Side-chain substitutions in a minibinder against a Pseudomonas DUF1833 protein

The target, a DUF1833 domain-containing protein from Pseudomonas: MSTAQKLSVNTVRQSLFSNEFAASIDQRPPVPFRASFSRVSYPLFGDCLTITATLRDAVDNHIKTIRIIFIEDPVDNTPQRAKDVRVFYGDTAESPPSEYSTSEPLTSLNFDSQNLSISGTIDARVDDGLVNPKAHDLMMNFRLVAEPGSRRT

The starting binder, 69 residues long: SLTFEERIAELLYFAGRQLGRAFEWFFEQVLENGLSEELEKKFEEYLGRIIEKYRRKFMEVYEEERRRQ

Folding the sequences together gives this model.
Amino acid sequence: MSTAQKLSVNTVRQSLFSNEFAASIDQRPPVPFRASFSRVSYPLFGDCLTITATLRDAVDNHIKTIRIIFIEDPVDNTPQRAKDVRVFYGDTAESPPSEYSTSEPLTSLNFDSQNLSISGTIDARVDDGLVNPKAHDLMMNFRLVAEPGSRRT
Amino acid sequence: SLTFEERIAELLYFAGRQLGRAFEWFFEQVLENGLSEELEKKFEEYLGRIIEKYRRKFMEVYEEERRRQ
């Protein structure tokens, strides 16, 4: 069995049985998030593929949430600034709650439109857009398969 | 790329979501800790900052569209 065949079979099995999302926030070590990849209806601009990732701190129940919205279905790319991708970040530990975002994340994506699967990296500097903005650096890596019912008709 | 109308719709959607979360946070604070002058001030200031944020984003989109015409 060739090395390429062995790697191919293993990759397919991993795709079918796991969803993985990890993020580094402000240059800290990456941590895993529970993530989903699905089509979400946005009342004013339609159905968009969306990654929603959450991390619940077991000690204090605060929740960090990352949302990535693909305004148009992704295509494979080399690293580039994407103007059709939106990244949002929030943390319930903040009071009042904060929302950090960007509309020009750096993406490097592989998208399989047949299986509705996506893998790759997104690096984003997100800010709250307020006067004297606060910002965070996100480095995200993922491999996800879309939930049933996410295919466009 | 998004049309002008689509960009405005995007701003309205996200502004509404952020304002909605701000009201939810305020009501939860009142229910948990009671109403105080300090909390009211903090909420008012936060709402004002969100409104200014989206006013600026709207102006950016509008000015870009004006230049394209």

The site combined target strands, bearing Y42, F45, R67, I69, R86 and F88, with nearby loops. The binder's first helix lay against the strands, and its second met the target's D128 to V131 loop. Both helices reached the target's proline pair, P96 and P97. All effects on binding described here, like the structures, came from a predictive model and not from experiments. Each round altered the best design so far, called the parent.

For the binder carrying A9->I, in the first helix, predicted association was on par with the parent. Isoleucine rested on target L44 as alanine had. Packing against target I69, I71 and R86 slipped elsewhere, at no evident cost, and A9 stayed.

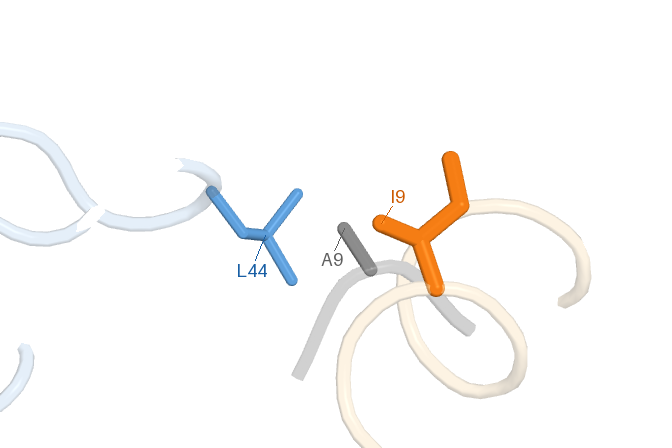
Binder A9->I beside target L44, with the old side chain gray, the new one orange and the target blue. Dashes in these pictures mark polar contacts in a single prediction; the text counts only contacts that most of the models share.

Relative to the parent, L12->M with K53->Y, one in each helix, made the predicted interaction far weaker. Binder L12 had only grazed target L44, whereas K53 had lain along target D128, G129 and L130, hydrogen bonding to the D128 backbone. The variant could not be placed reliably. Losing the lysine's flexible reach seemed the likelier cause, though this was not isolated.

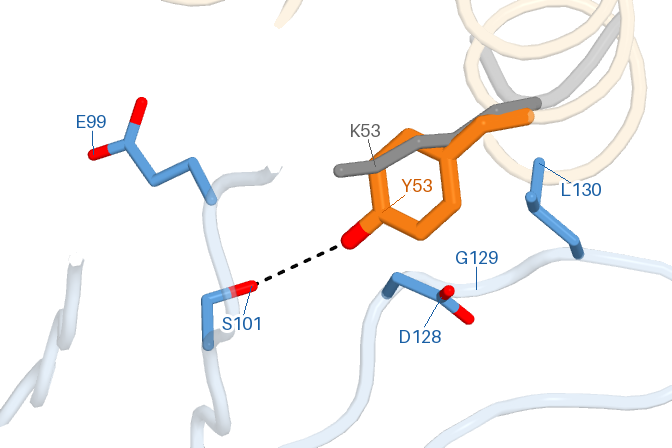
Binder K53->Y near target D128, G129 and L130.

Checked in silico, Q18->K with W25->F looked like a severe downgrade. Binder Q18 had brushed target E99, while W25 had covered the proline pair and hydrogen bonded to target S95. Phenylalanine is smaller and lacks tryptophan's ring NH, which may explain why no dependable complex emerged, although the lysine could have contributed.

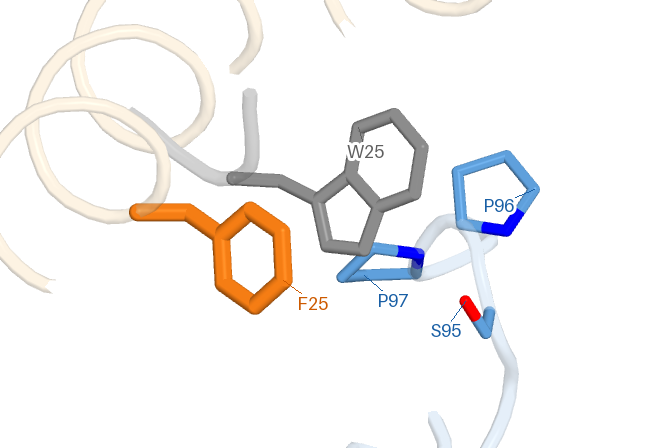
Binder W25->F with target S95, P96 and P97.

Were the binder to take on W25->V and R49->K, the expected result would be a large loss of binding. Valine removed the ring facing the target prolines, and lysine replaced an arginine that had touched target L130 and bonded to the V131 backbone. Either could have left the binder's position unresolved.

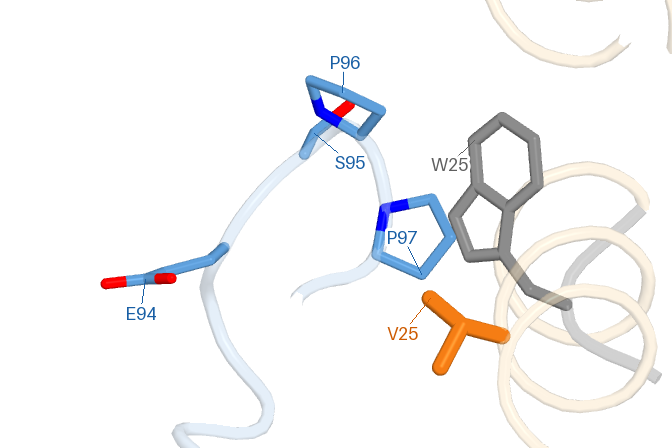
Binder W25->V beside target E94 through P97.

With Y46->W, in the second helix, predicted association was favored over the parent. Tyrosine had contacted both target prolines and hydrogen bonded to the P97 backbone. Tryptophan instead spanned target P96, S98 and L130, so its broader ring plausibly helped by bridging two loops. This design became the parent.

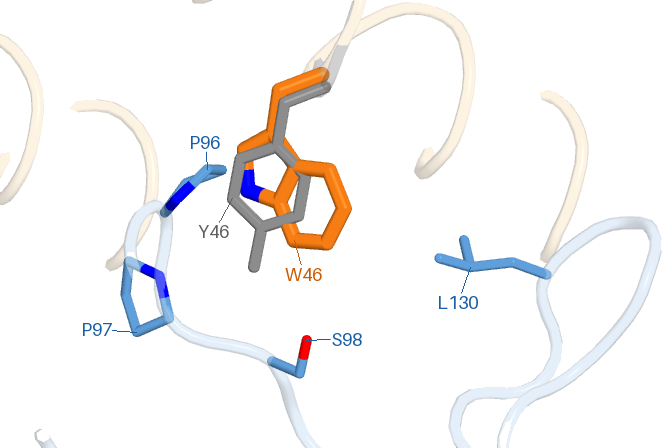
Binder Y46->W among target P96, P97, S98 and L130.

The substitution E6->Q made the modelled interaction neither stronger nor weaker. Neither side chain, early in the first helix, touched the target consistently, so removing the charge presumably had little to disturb. E6 was retained.

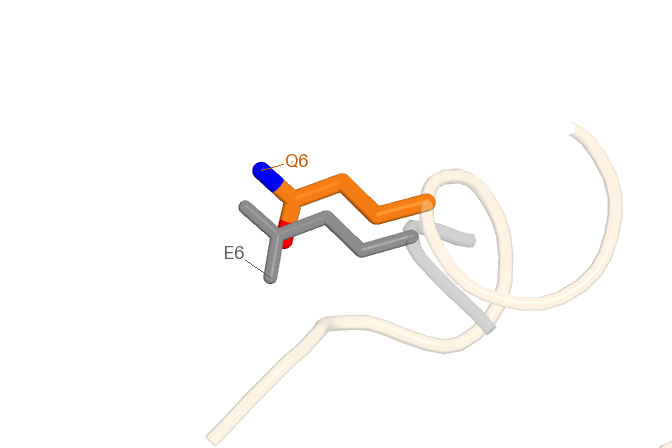
Binder E6->Q, with no target residue close enough to draw.

In the computation, E10->D with W46->Y looked like a major downgrade, with no trustworthy placement. Binder E10 had leaned on target F45 and R86 and formed a salt bridge with the latter. Since restoring tyrosine undid the bridging tryptophan, this was simply the starting design plus D10. That pointed to aspartate, which keeps the charge but may be too short.

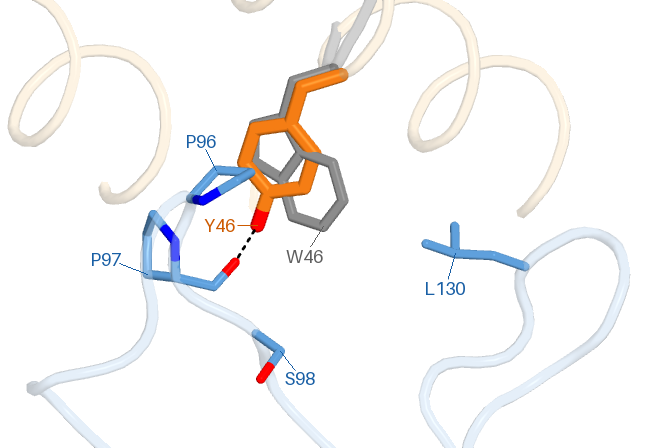
Binder W46->Y with target P96, P97, S98 and L130.

Taking on E10->Q and F14->Y together was predicted to bring a large loss of binding. Glutamine removed the charge paired with target R86, and tyrosine added a hydroxyl where binder F14 had nestled against target F45 and F88. Burying a polar group among such rings can be costly, but the complex was too uncertain to assign blame.

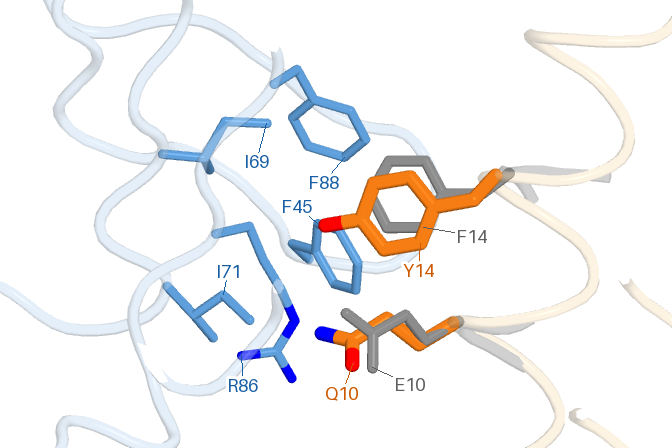
Binder E10->Q and F14->Y, overlaid on the parent's pose, with target F45, I69, I71, R86 and F88.

For the binder carrying E10->Q and K53->Y, computed association was strongly disfavored. The pair gave up both the salt bridge to target R86 and the lysine's hold on the target's D128 backbone, and no clear binding mode remained. Each substitution had appeared in an earlier losing pair, but never alone.

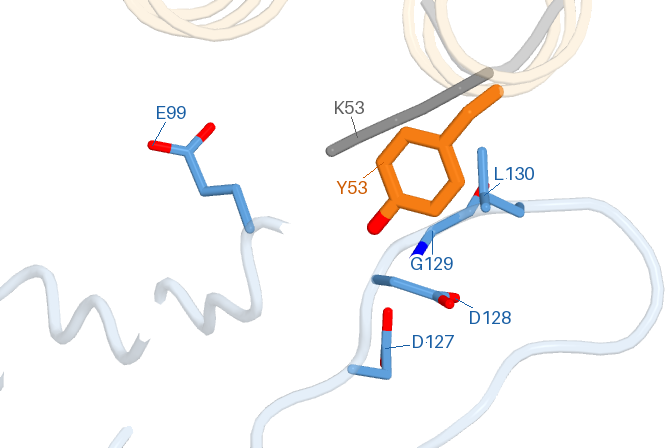
Binder K53->Y, overlaid on the parent's pose, near target D128, G129 and L130.

Relative to the parent, R17->E in the first helix left the predicted interaction about as strong. An arginine uncomfortably close to target R67 became a glutamate that formed a salt bridge with it. Shifts elsewhere may have offset this: binder W46 gained contact with target P97, but binder W25 lost its bond to target S95, and binder K42 left target P96. The parent was unchanged.

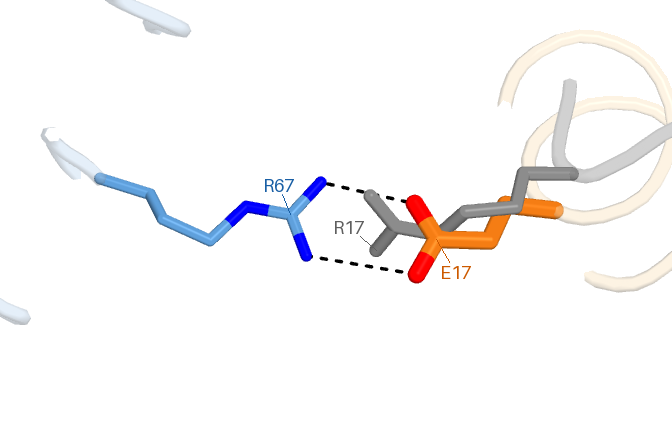
Binder R17->E facing target R67.

Checked in silico, R17->E with W46->H looked like an upgrade, and both were carried forward. The salt bridge to target R67 formed again, while histidine sat on target P96 and hydrogen bonded to the P97 backbone. Since E17 alone had been neutral, histidine appeared to make the difference, though it might need E17 alongside it. Reaching target L130 from this position was evidently dispensable.

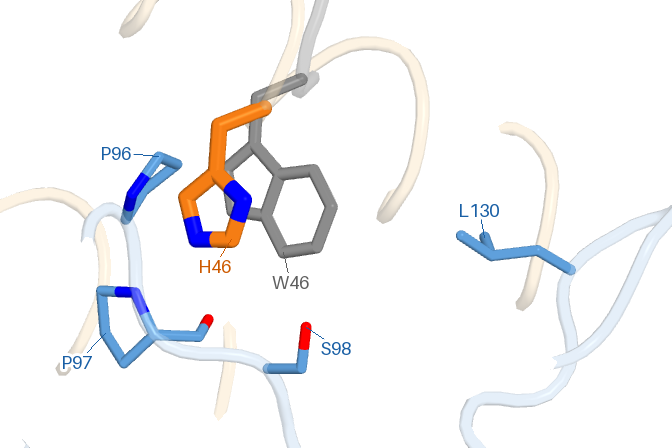
Binder W46->H with target P96, P97, S98 and L130.

Were the binder to take on Y13->F and R21->P, predicted binding would fall sharply. Phenylalanine preserved the packing against target Y42 and P43. Proline, however, forfeited the arginine's salt bridge to target E99 and merely skimmed target P97. Because proline also disrupts helices, it was the more plausible culprit.

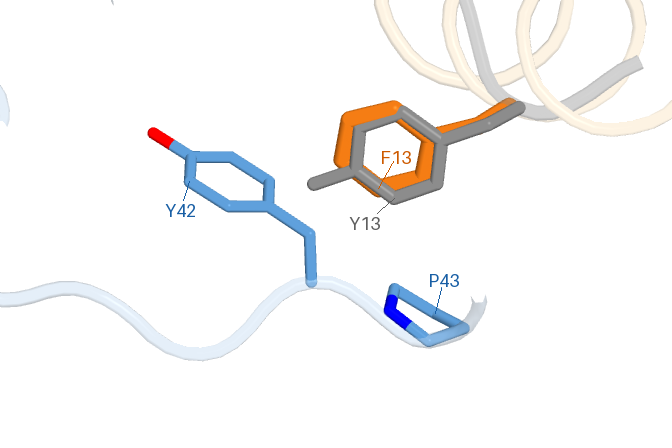
Binder Y13->F against target Y42 and P43.

With Q18->P and H46->L, modelled association was heavily disfavored relative to the parent. Binder Q18 had rested on target E99, and H46 had engaged the proline pair. Proline may have distorted the first helix, and leucine offered neither a ring nor a side-chain hydrogen bond. No reliable structure was available to distinguish these explanations.

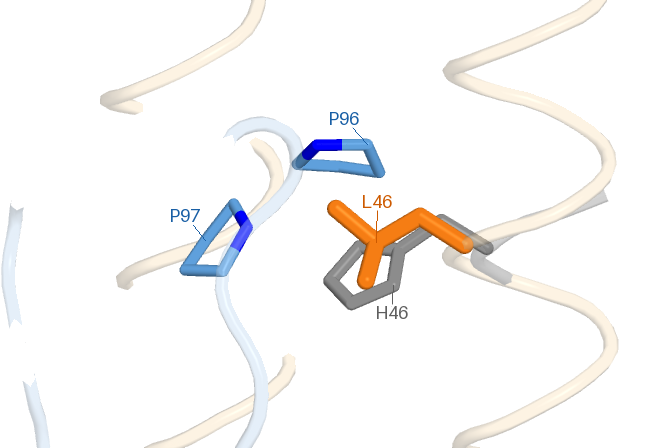
Binder H46->L beside target P96 and P97.

Together, E17->Y and H46->E made the predicted interaction much weaker, leaving the binder's placement uncertain. Tyrosine could not supply the charge that had paired with target R67, and glutamate put an acid where a ring had met target P96 and a donor had met the P97 backbone. Either mismatch might have sufficed.

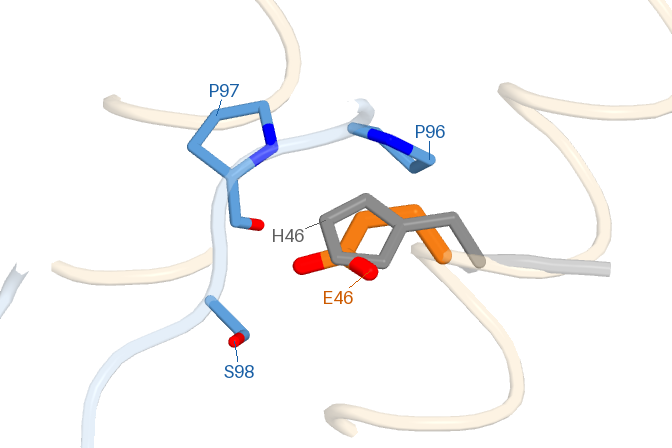
Binder H46->E near target P96, P97 and S98.

In the model, R21->N with R56->F looked like a downgrade. Asparagine had no lasting target contact, escaping the repulsion from target R67 but losing the salt bridge to target E99. Phenylalanine, in the second helix, still touched target V131 but lost the hydrogen bond to the G129 backbone. Either missing polar link could have mattered.

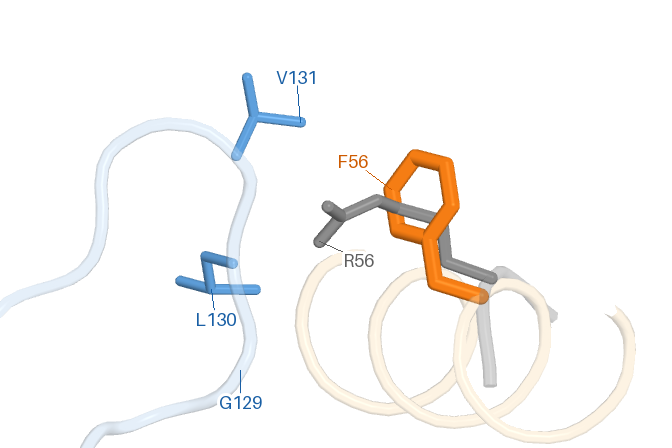
Binder R56->F with target G129, L130 and V131.

Adopting F14->L and R49->Q was expected to leave binding essentially unchanged. Leucine kept contact with target F88 but not I69, and glutamine lay against target L130 as arginine had. The first helix shed some other packing, while binder K53 regained target L130. The pair was tolerated but not kept.

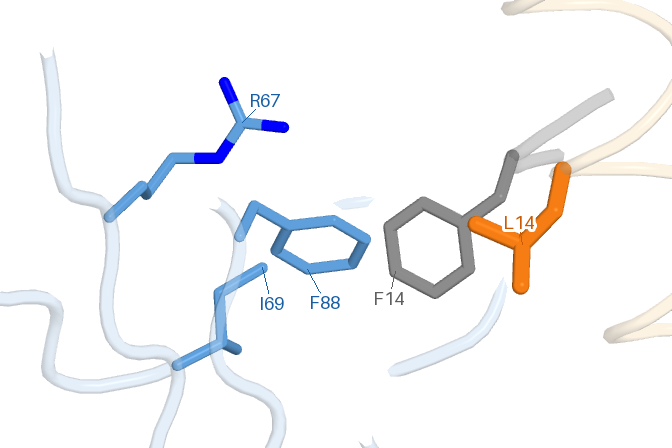
Binder F14->L near target R67, I69 and F88.

For the binder carrying R49->Q and E52->D, both in the second helix, predicted association was favored over the parent. Glutamine again lay on target L130, and aspartate just brushed target V131 where glutamate had made no steady contact. These small differences did not explain the gain, and neither substitution was tested alone. Both entered the parent.

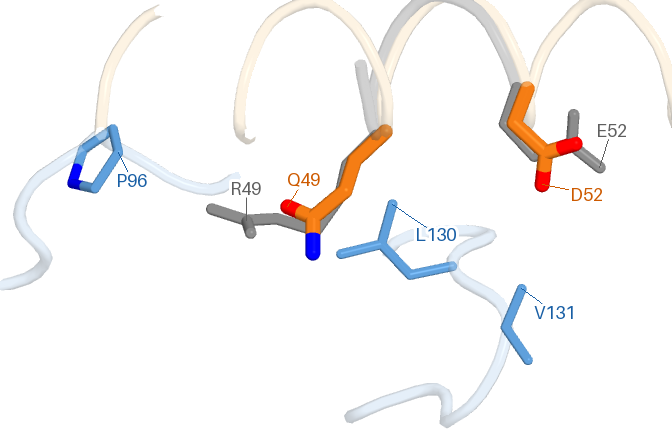
Binder R49->Q and E52->D with target P96, L130 and V131.

Relative to that parent, S1->H with A9->L made the computed interaction neither stronger nor weaker. The binder's first residue still found no steady partner, and leucine met target L44 as alanine had. As with isoleucine, extra bulk seemed to add nothing, and neither change was kept.

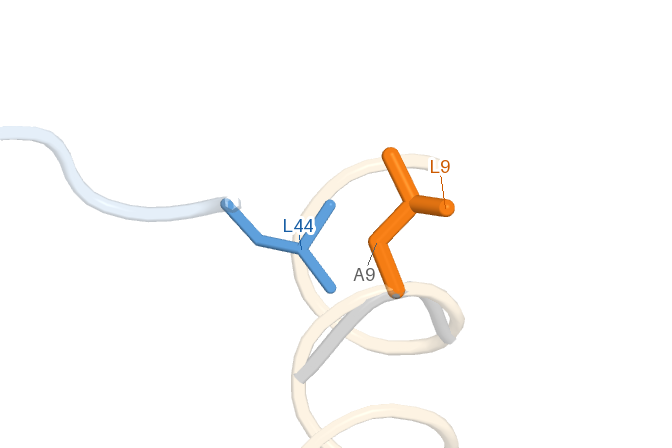
Binder A9->L against target L44.

The best design overall carried R17->E, Y46->H, R49->Q and E52->D. It was predicted to bind far better than the starting design, with a confidently modelled interface.

Its sequence: SLTFEERIAELLYFAGEQLGRAFEWFFEQVLENGLSEELEKKFEEHLGQIIDKYRRKFMEVYEEERRRQ

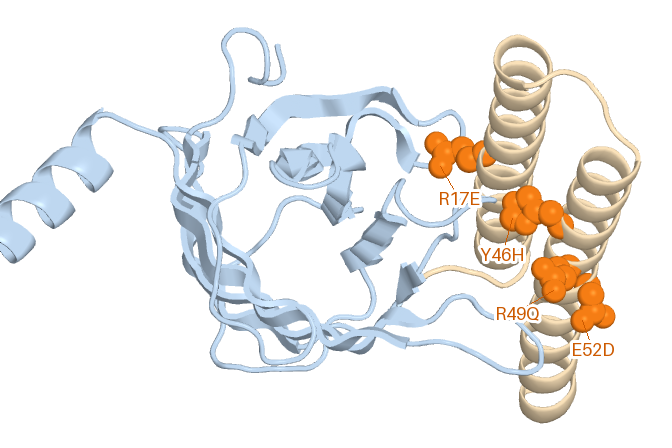
The whole final complex, with the target pale blue, the binder pale orange and side chains that differ from the start as orange spheres.

Along the binder's first helix, the predictions favored a full-length glutamate at position 10 for target R86, an aromatic ring at 13 over target Y42 and P43, and a hydrophobic side chain at 14 against target F88. Alanine sufficed at 9. The best design also paired binder E17 with target R67, a match that was neutral alone, and binder R21 with target E99.

At the target's proline pair, the predictions favored rings able to donate a hydrogen bond: tryptophan at binder position 25 and, alongside E17, histidine at 46, although the histidine's own bond was absent from the final model. The target's D128 to V131 loop suited long backbone-binding donors, binder K53 and R56, accompanied by Q49 and D52.

The changes to avoid in the binder were shortening or neutralizing E10, shrinking W25, putting proline in the first helix, placing leucine or glutamate at 46, removing the charge at 21, and trading E17, K53 or R56 for aromatic residues. These warnings came from paired substitutions, so each marks a predicted risk whose individual cost mostly remained uncertain.